Side-chain substitutions in a minibinder for tetratricopeptide repeat protein 9C

The target is tetratricopeptide repeat protein 9C, modelled with this sequence: MEKRLQEAQLYKEEGNQRYREGKYRDAVTCLLQMEPVNYERVREYSQKVLERQPDNAKALYRAGVAFFHLQDYDQARYYLLAAVNRQPKDANVRRYLQLTQSELNSYHRKEKQLYLGMFG

The starting design is a 72-residue minibinder: SFGDAILGLAIEALKAKTPEELEVVLEKAEKLEKEIEAAGDSDAIEMAKELIGKVNERIDAKIAELEFKQNN

The site is mostly helical. At one end, target Y24, A27, V28, L31 and L32 form a hydrophobic patch beside E21 and R25. A target loop from E35 to N38 leads on to Y39, R41 and Y45, with K58, R62 and Y96 on further helices. The binder lays its third helix across this surface, while its first helix meets target Y24 and L31. All structures and binding outcomes here are computed, and none has been measured. Each trial is compared with the working design, meaning the best variant so far.

Trial 1 is R58H, in the binder's third helix. The arginine lies against target L32, E35 and V37, forming a salt bridge to E35 and a hydrogen bond to its backbone. The substitution is predicted to help binding and enters the working design. Histidine gives up the salt bridge but keeps the backbone bond and the packing with target L32 and V37, while binder A10 and I11 settle against target L31. A compact polar ring may fit better beside the loop.

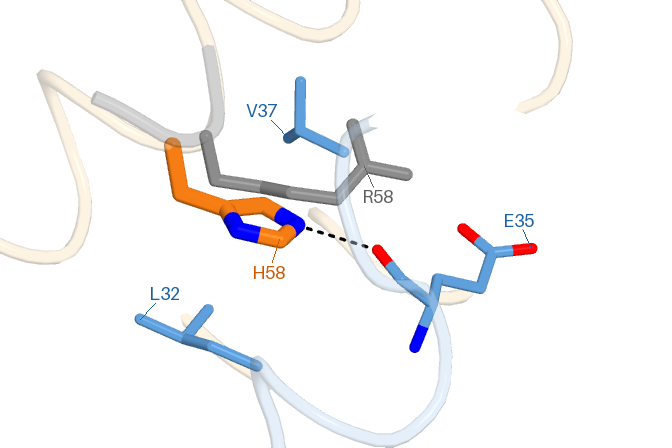
R58H with target L32, E35 and V37, showing the old side chain in gray, the new one in orange and target residues in blue. Throughout, dashed lines are the polar contacts of just the one model drawn; only those that persist from model to model count as bonds in the text.

Trial 2, H58I, replaces that histidine and its link to the target E35 backbone. The modelled grip loosens, so histidine stays. Isoleucine touches target L31 and E35, but the binder shifts and loses its hydrogen bonds to target Y24. Unlike arginine and histidine, isoleucine has no side-chain hydrogen-bond donor, which probably costs it an anchor on the loop.

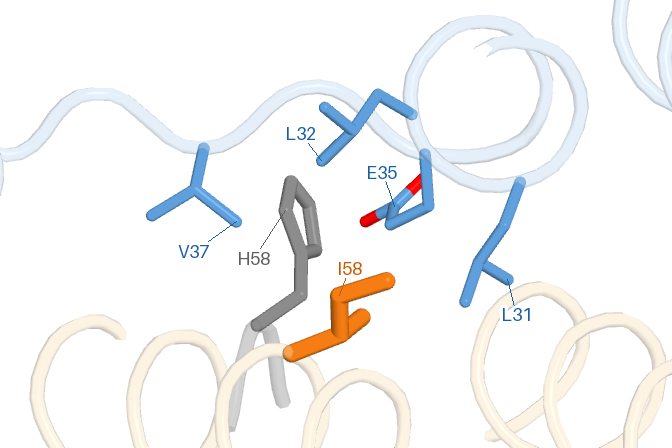
H58I with target L31, L32, E35 and V37.

Trial 3 is I11M, at a first-helix residue resting on target L31. In the computed complex, the variant binds about as favorably as the working design, and it is not kept. Methionine makes the same contact, suggesting that either hydrophobic side chain will serve.

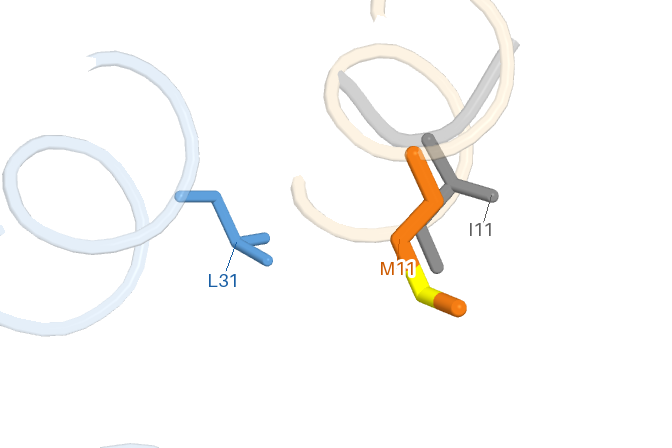
I11M with target L31.

Trial 4 combines G3D, E57K and H58R. Binder G3 grazes target Y24, E57 hydrogen-bonds to target Y61 and lies against Y96, and H58 holds the target loop. This combination is predicted to bind far more loosely and is dropped. It yields no reliable placement of the binder, so there are no new contacts to read. The charge reversal at position 57 is a plausible cause, but its effect cannot be separated from the others.

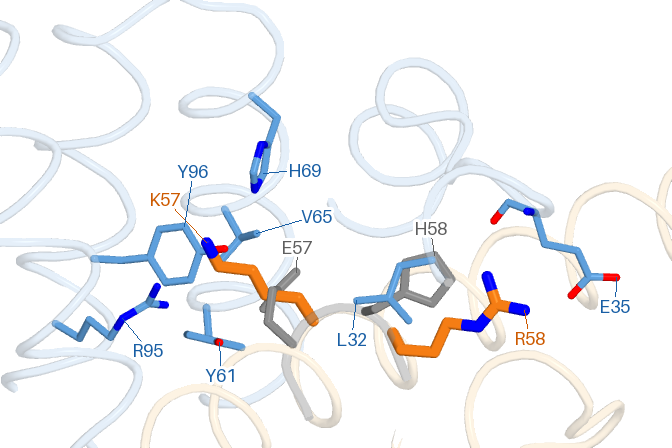
E57K and H58R laid onto the earlier design's pose, with target L32, E35, Y61 and Y96 among the residues drawn.

Trial 5 is I63D, where the third-helix isoleucine only brushes target R62. The substitution hurts predicted binding and is set aside. Aspartate does form a salt bridge with R62, but the binder moves, and its S1, D4 and L7 lose their contacts with target Y24. The new charge pair apparently fails to repay those distant losses.

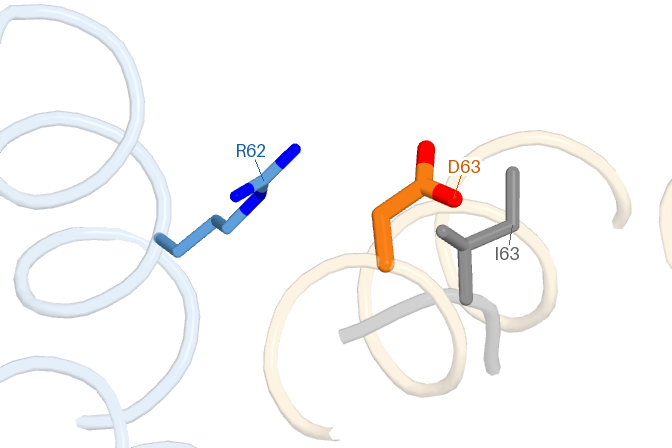
I63D with target R62.

Trial 6, A10Q, changes a first-helix alanine that sits against target L31. The computed grip weakens, and alanine remains. Glutamine reaches target L32 and M34 in a shifted pose that again lacks the hydrogen bonds to target Y24. The original fit may leave room for only a small residue here.

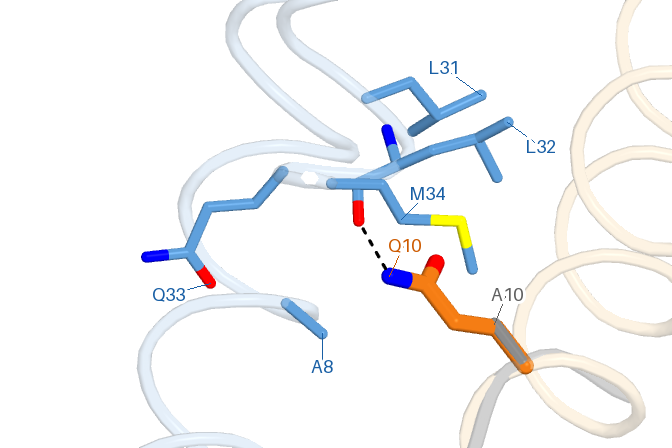
A10Q with target A8 and L31 through M34, the old binder laid onto the new pose.

Trial 7 is D60E, at a third-helix aspartate that leans on target R62 and pairs with its charge. The modelled variant binds about as well as the working design, which keeps D60. Glutamate preserves both interactions, so the negative charge seems to matter more than its exact reach.

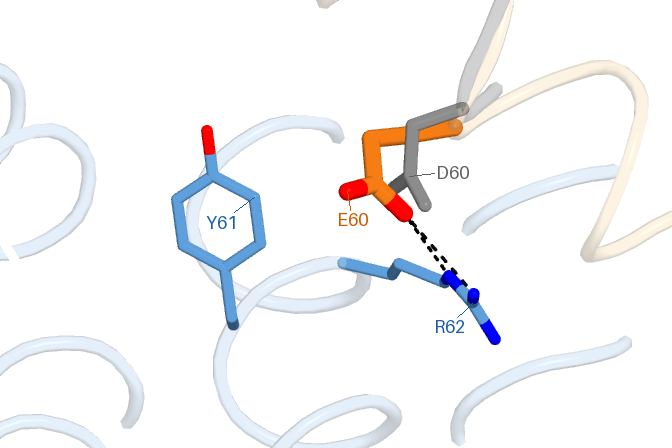
D60E with target Y61 and R62.

Trial 8 makes E33Q in the second helix, where the glutamate has no consistent contact with the target. The variant is predicted to bind more tightly and becomes the working design. Binder Q33 and N56 now hydrogen-bond to target N92, and packing extends to target R25 and V28. A neutral amide, able to both donate and accept hydrogen bonds, may suit this edge of the site better than an acid.

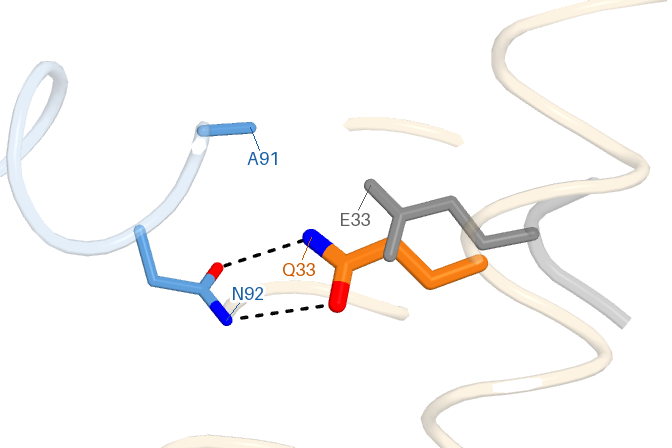
E33Q with target A91 and N92, the old binder laid onto the new pose.

Trial 9 is M47F, early in the third helix, where methionine lies across target E21, Y24 and R25. The substitution improves computed binding and is carried forward. Phenylalanine has the same neighbours, and the bond from binder N56 to target N92 disappears, so the contacts alone do not explain the gain. A rigid, flat ring may cover this surface better.

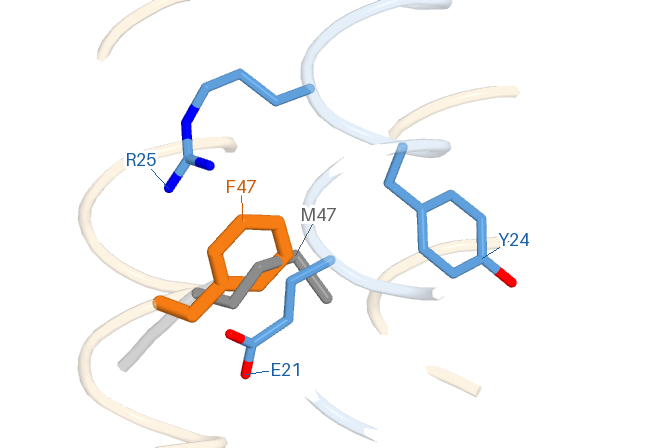
M47F with target E21, Y24 and R25.

Trial 10, A61Y, replaces a third-helix alanine nestled against target V37 and Y39. The predicted grip loosens sharply, so alanine stays. Tyrosine additionally reaches target R62 and V65, but binder E57 loses its hydrogen bond to target Y39, and binder K62 loses its bond to the target P36 backbone. The bulky ring likely crowds out its neighbours' interactions.

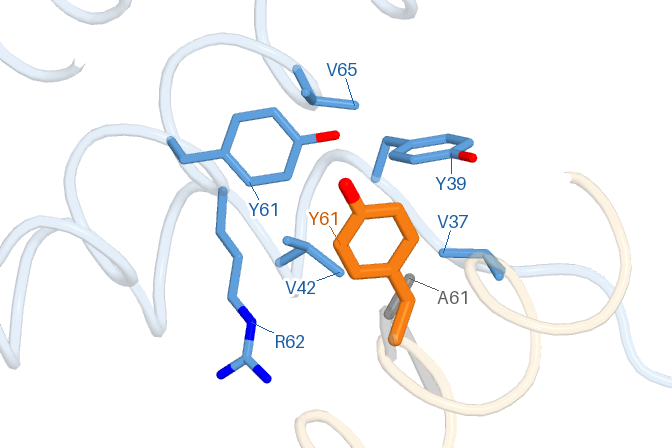
Binder A61Y with target V37, Y39, V42, Y61, R62 and V65.

Trial 11 combines E65Q, E67F and K69E near the binder's C-terminus. E65 touches target N38 and hydrogen-bonds to its backbone, E67 skims target Y45 and R62, and K69 has no lasting partner. In the modelled complex this variant binds more favorably, and all three substitutions join the working design. Q65 keeps the N38 contacts and adds target R41, F67 rests on target Y45, and E69 just reaches R41. Binder A64 also meets target V42. Better packing and a rearrangement of charge near R41 could both contribute, but no single substitution can be credited.

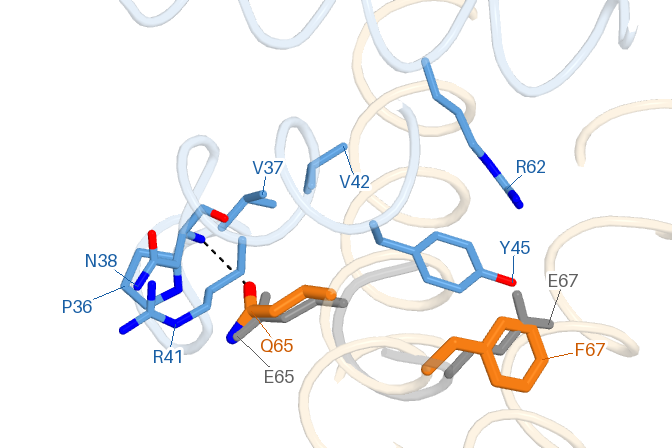
E65Q and E67F with target N38, R41, Y45, R62 and nearby residues.

Trial 12 is F68D, at a ring near the end of the third helix that contacts target R41, E44, Y45 and K48. The variant is expected to bind much more loosely and is discarded. Aspartate forms a salt bridge with R41 and still touches Y45, but leaves E44 and K48. A small charged group seems a poor replacement for broad ring packing.

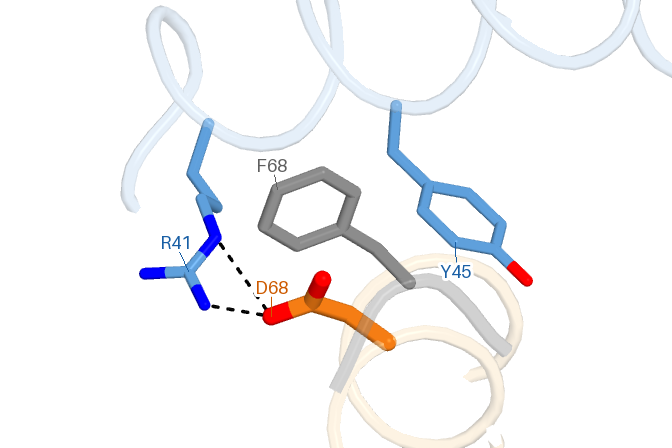
F68D with target R41 and Y45, the old binder laid onto the new pose.

Trial 13, F67V, changes the neighbouring ring, which lies on target Y45. The substitution neither helps nor hurts predicted binding, and F67 is retained. Valine still touches Y45, suggesting that this position does not need to be aromatic.

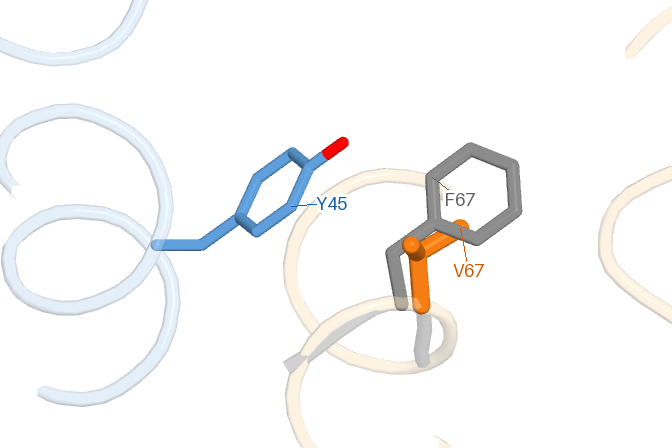
F67V with target Y45.

Trial 14 is A64L, at a third-helix alanine facing target V42, Y45 and R62. The modelled grip slackens, so the working design is unchanged. Leucine adds target S46, but binder A61, Q65 and F67 lose their packing with target Y39, R41 and Y45, respectively. As at position 61, extra bulk may prop the helix away from the surface.

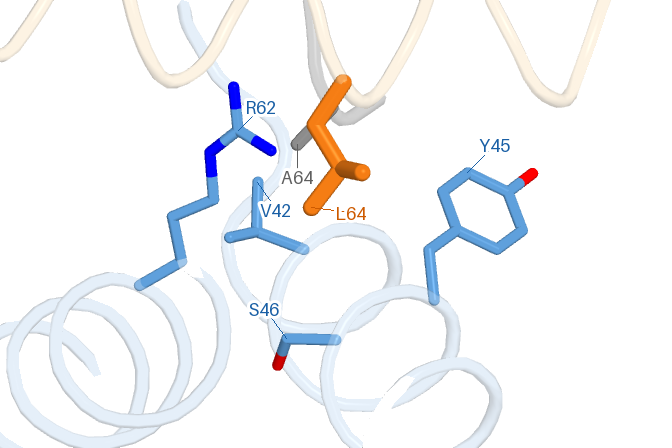
A64L with target V42, Y45, S46 and R62.

Trial 15 combines D4V, E57K and D60I. Binder D4 hydrogen-bonds to target Y24, E57 does so to target Y39 and Y96, and D60 forms salt bridges with target K58 and R62. In the computed complex the variant binds far less favorably, and none of its substitutions is kept. The new side chains still touch target Y24, Y96 and R62, respectively, but all those polar interactions are gone. Their loss probably explains the decline, though each one's share is unknown.

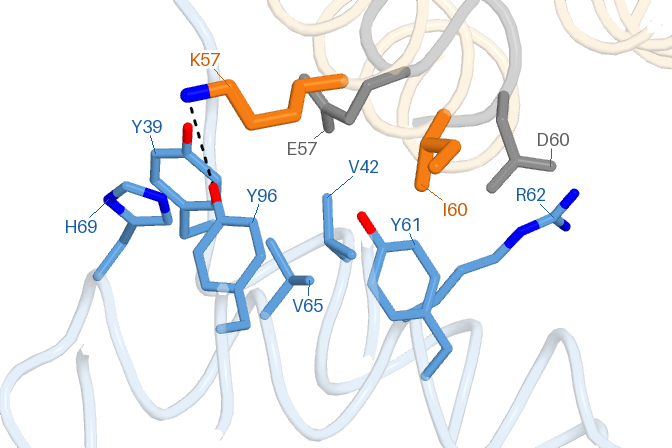
E57K and D60I with target Y39, R62, V65, Y96 and nearby residues.

Trial 16, F68H, returns to the ring lying among target R41, E44, Y45 and K48. This variant is predicted to bind much like the working design, so F68 stays. Histidine loses K48 but keeps the other contacts and hydrogen-bonds to E44. Set beside the aspartate result, this suggests that a flat ring is the useful feature, even a polar one.

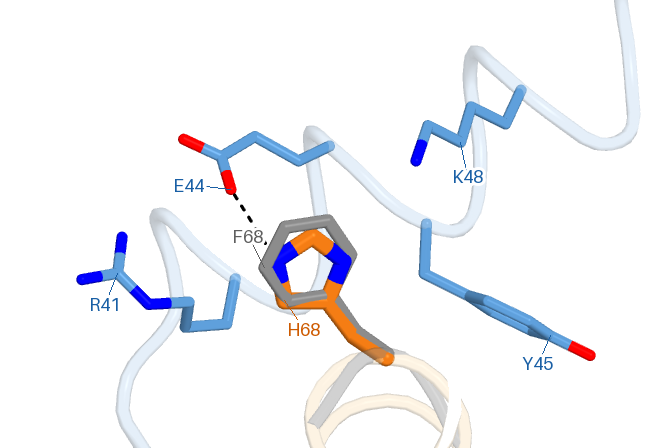
F68H with target R41, E44, Y45 and K48.

Trial 17 is E57L, midway along the third helix, where glutamate hydrogen-bonds to target Y39 and Y96 and also contacts V65. The substitution greatly harms predicted binding and is not adopted. Leucine still lies against V65 and Y96 but cannot make the hydrogen bonds. Because this change comes alone, it points to those bonds as important, in keeping with both combinations that contain E57K.

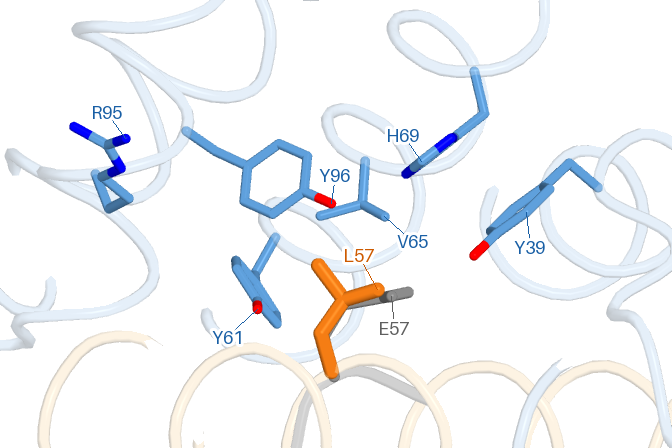
E57L with target Y39, Y61, V65, H69, R95 and Y96.

Trial 18 is D43N, at the start of the third helix, where aspartate makes only glancing contact with target Q17 and E21. The computed grip neither tightens nor loosens, and D43 remains. Asparagine is just as peripheral, which may be why removing a negative charge near E21 matters little.

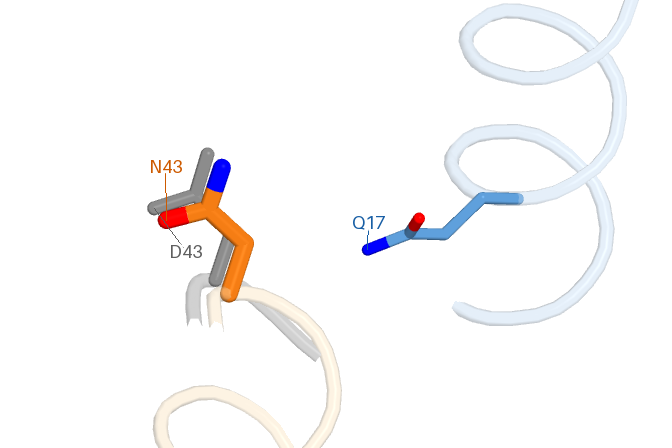
D43N with target Q17.

The best design of the series carries E33Q, M47F, R58H, E65Q, E67F and K69E. It is predicted to bind far better than the start, and its interface is modelled with confidence.

Its sequence is: SFGDAILGLAIEALKAKTPEELEVVLEKAEKLQKEIEAAGDSDAIEFAKELIGKVNEHIDAKIAQLFFEQNN

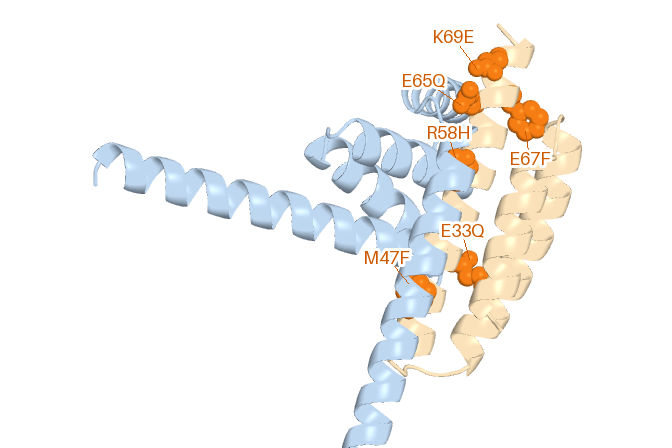
The whole final complex, with the target in pale blue, the binder in pale orange and side chains that differ from the start as orange spheres.

Against this target, the predictions favor a long helix with polar anchors at its centre. Binder E57, which hydrogen-bonds to target Y39 and Y96, has the clearest support. Beside it they favor histidine at 58 for the target E35 backbone, and either acid serves at 60 opposite target R62. Binder positions 10, 61 and 64 do better as alanine than with the larger residues tried.

Toward the ends of the interface, the predictions favor phenylalanine at binder 47 over target Y24 and R25, and a ring at 68 against target R41 and Y45. Glutamine is favored at binder 33, facing target N92, while Q65, F67 and E69 are supported only as a group. Binder positions 11 and 67 accept either hydrophobic residue tried. The changes to avoid are removing the central hydrogen bonds, adding bulk where the helices sit close, trading the ring at 68 for a small acid, and gaining a local contact at the price of the first helix's hold on target Y24.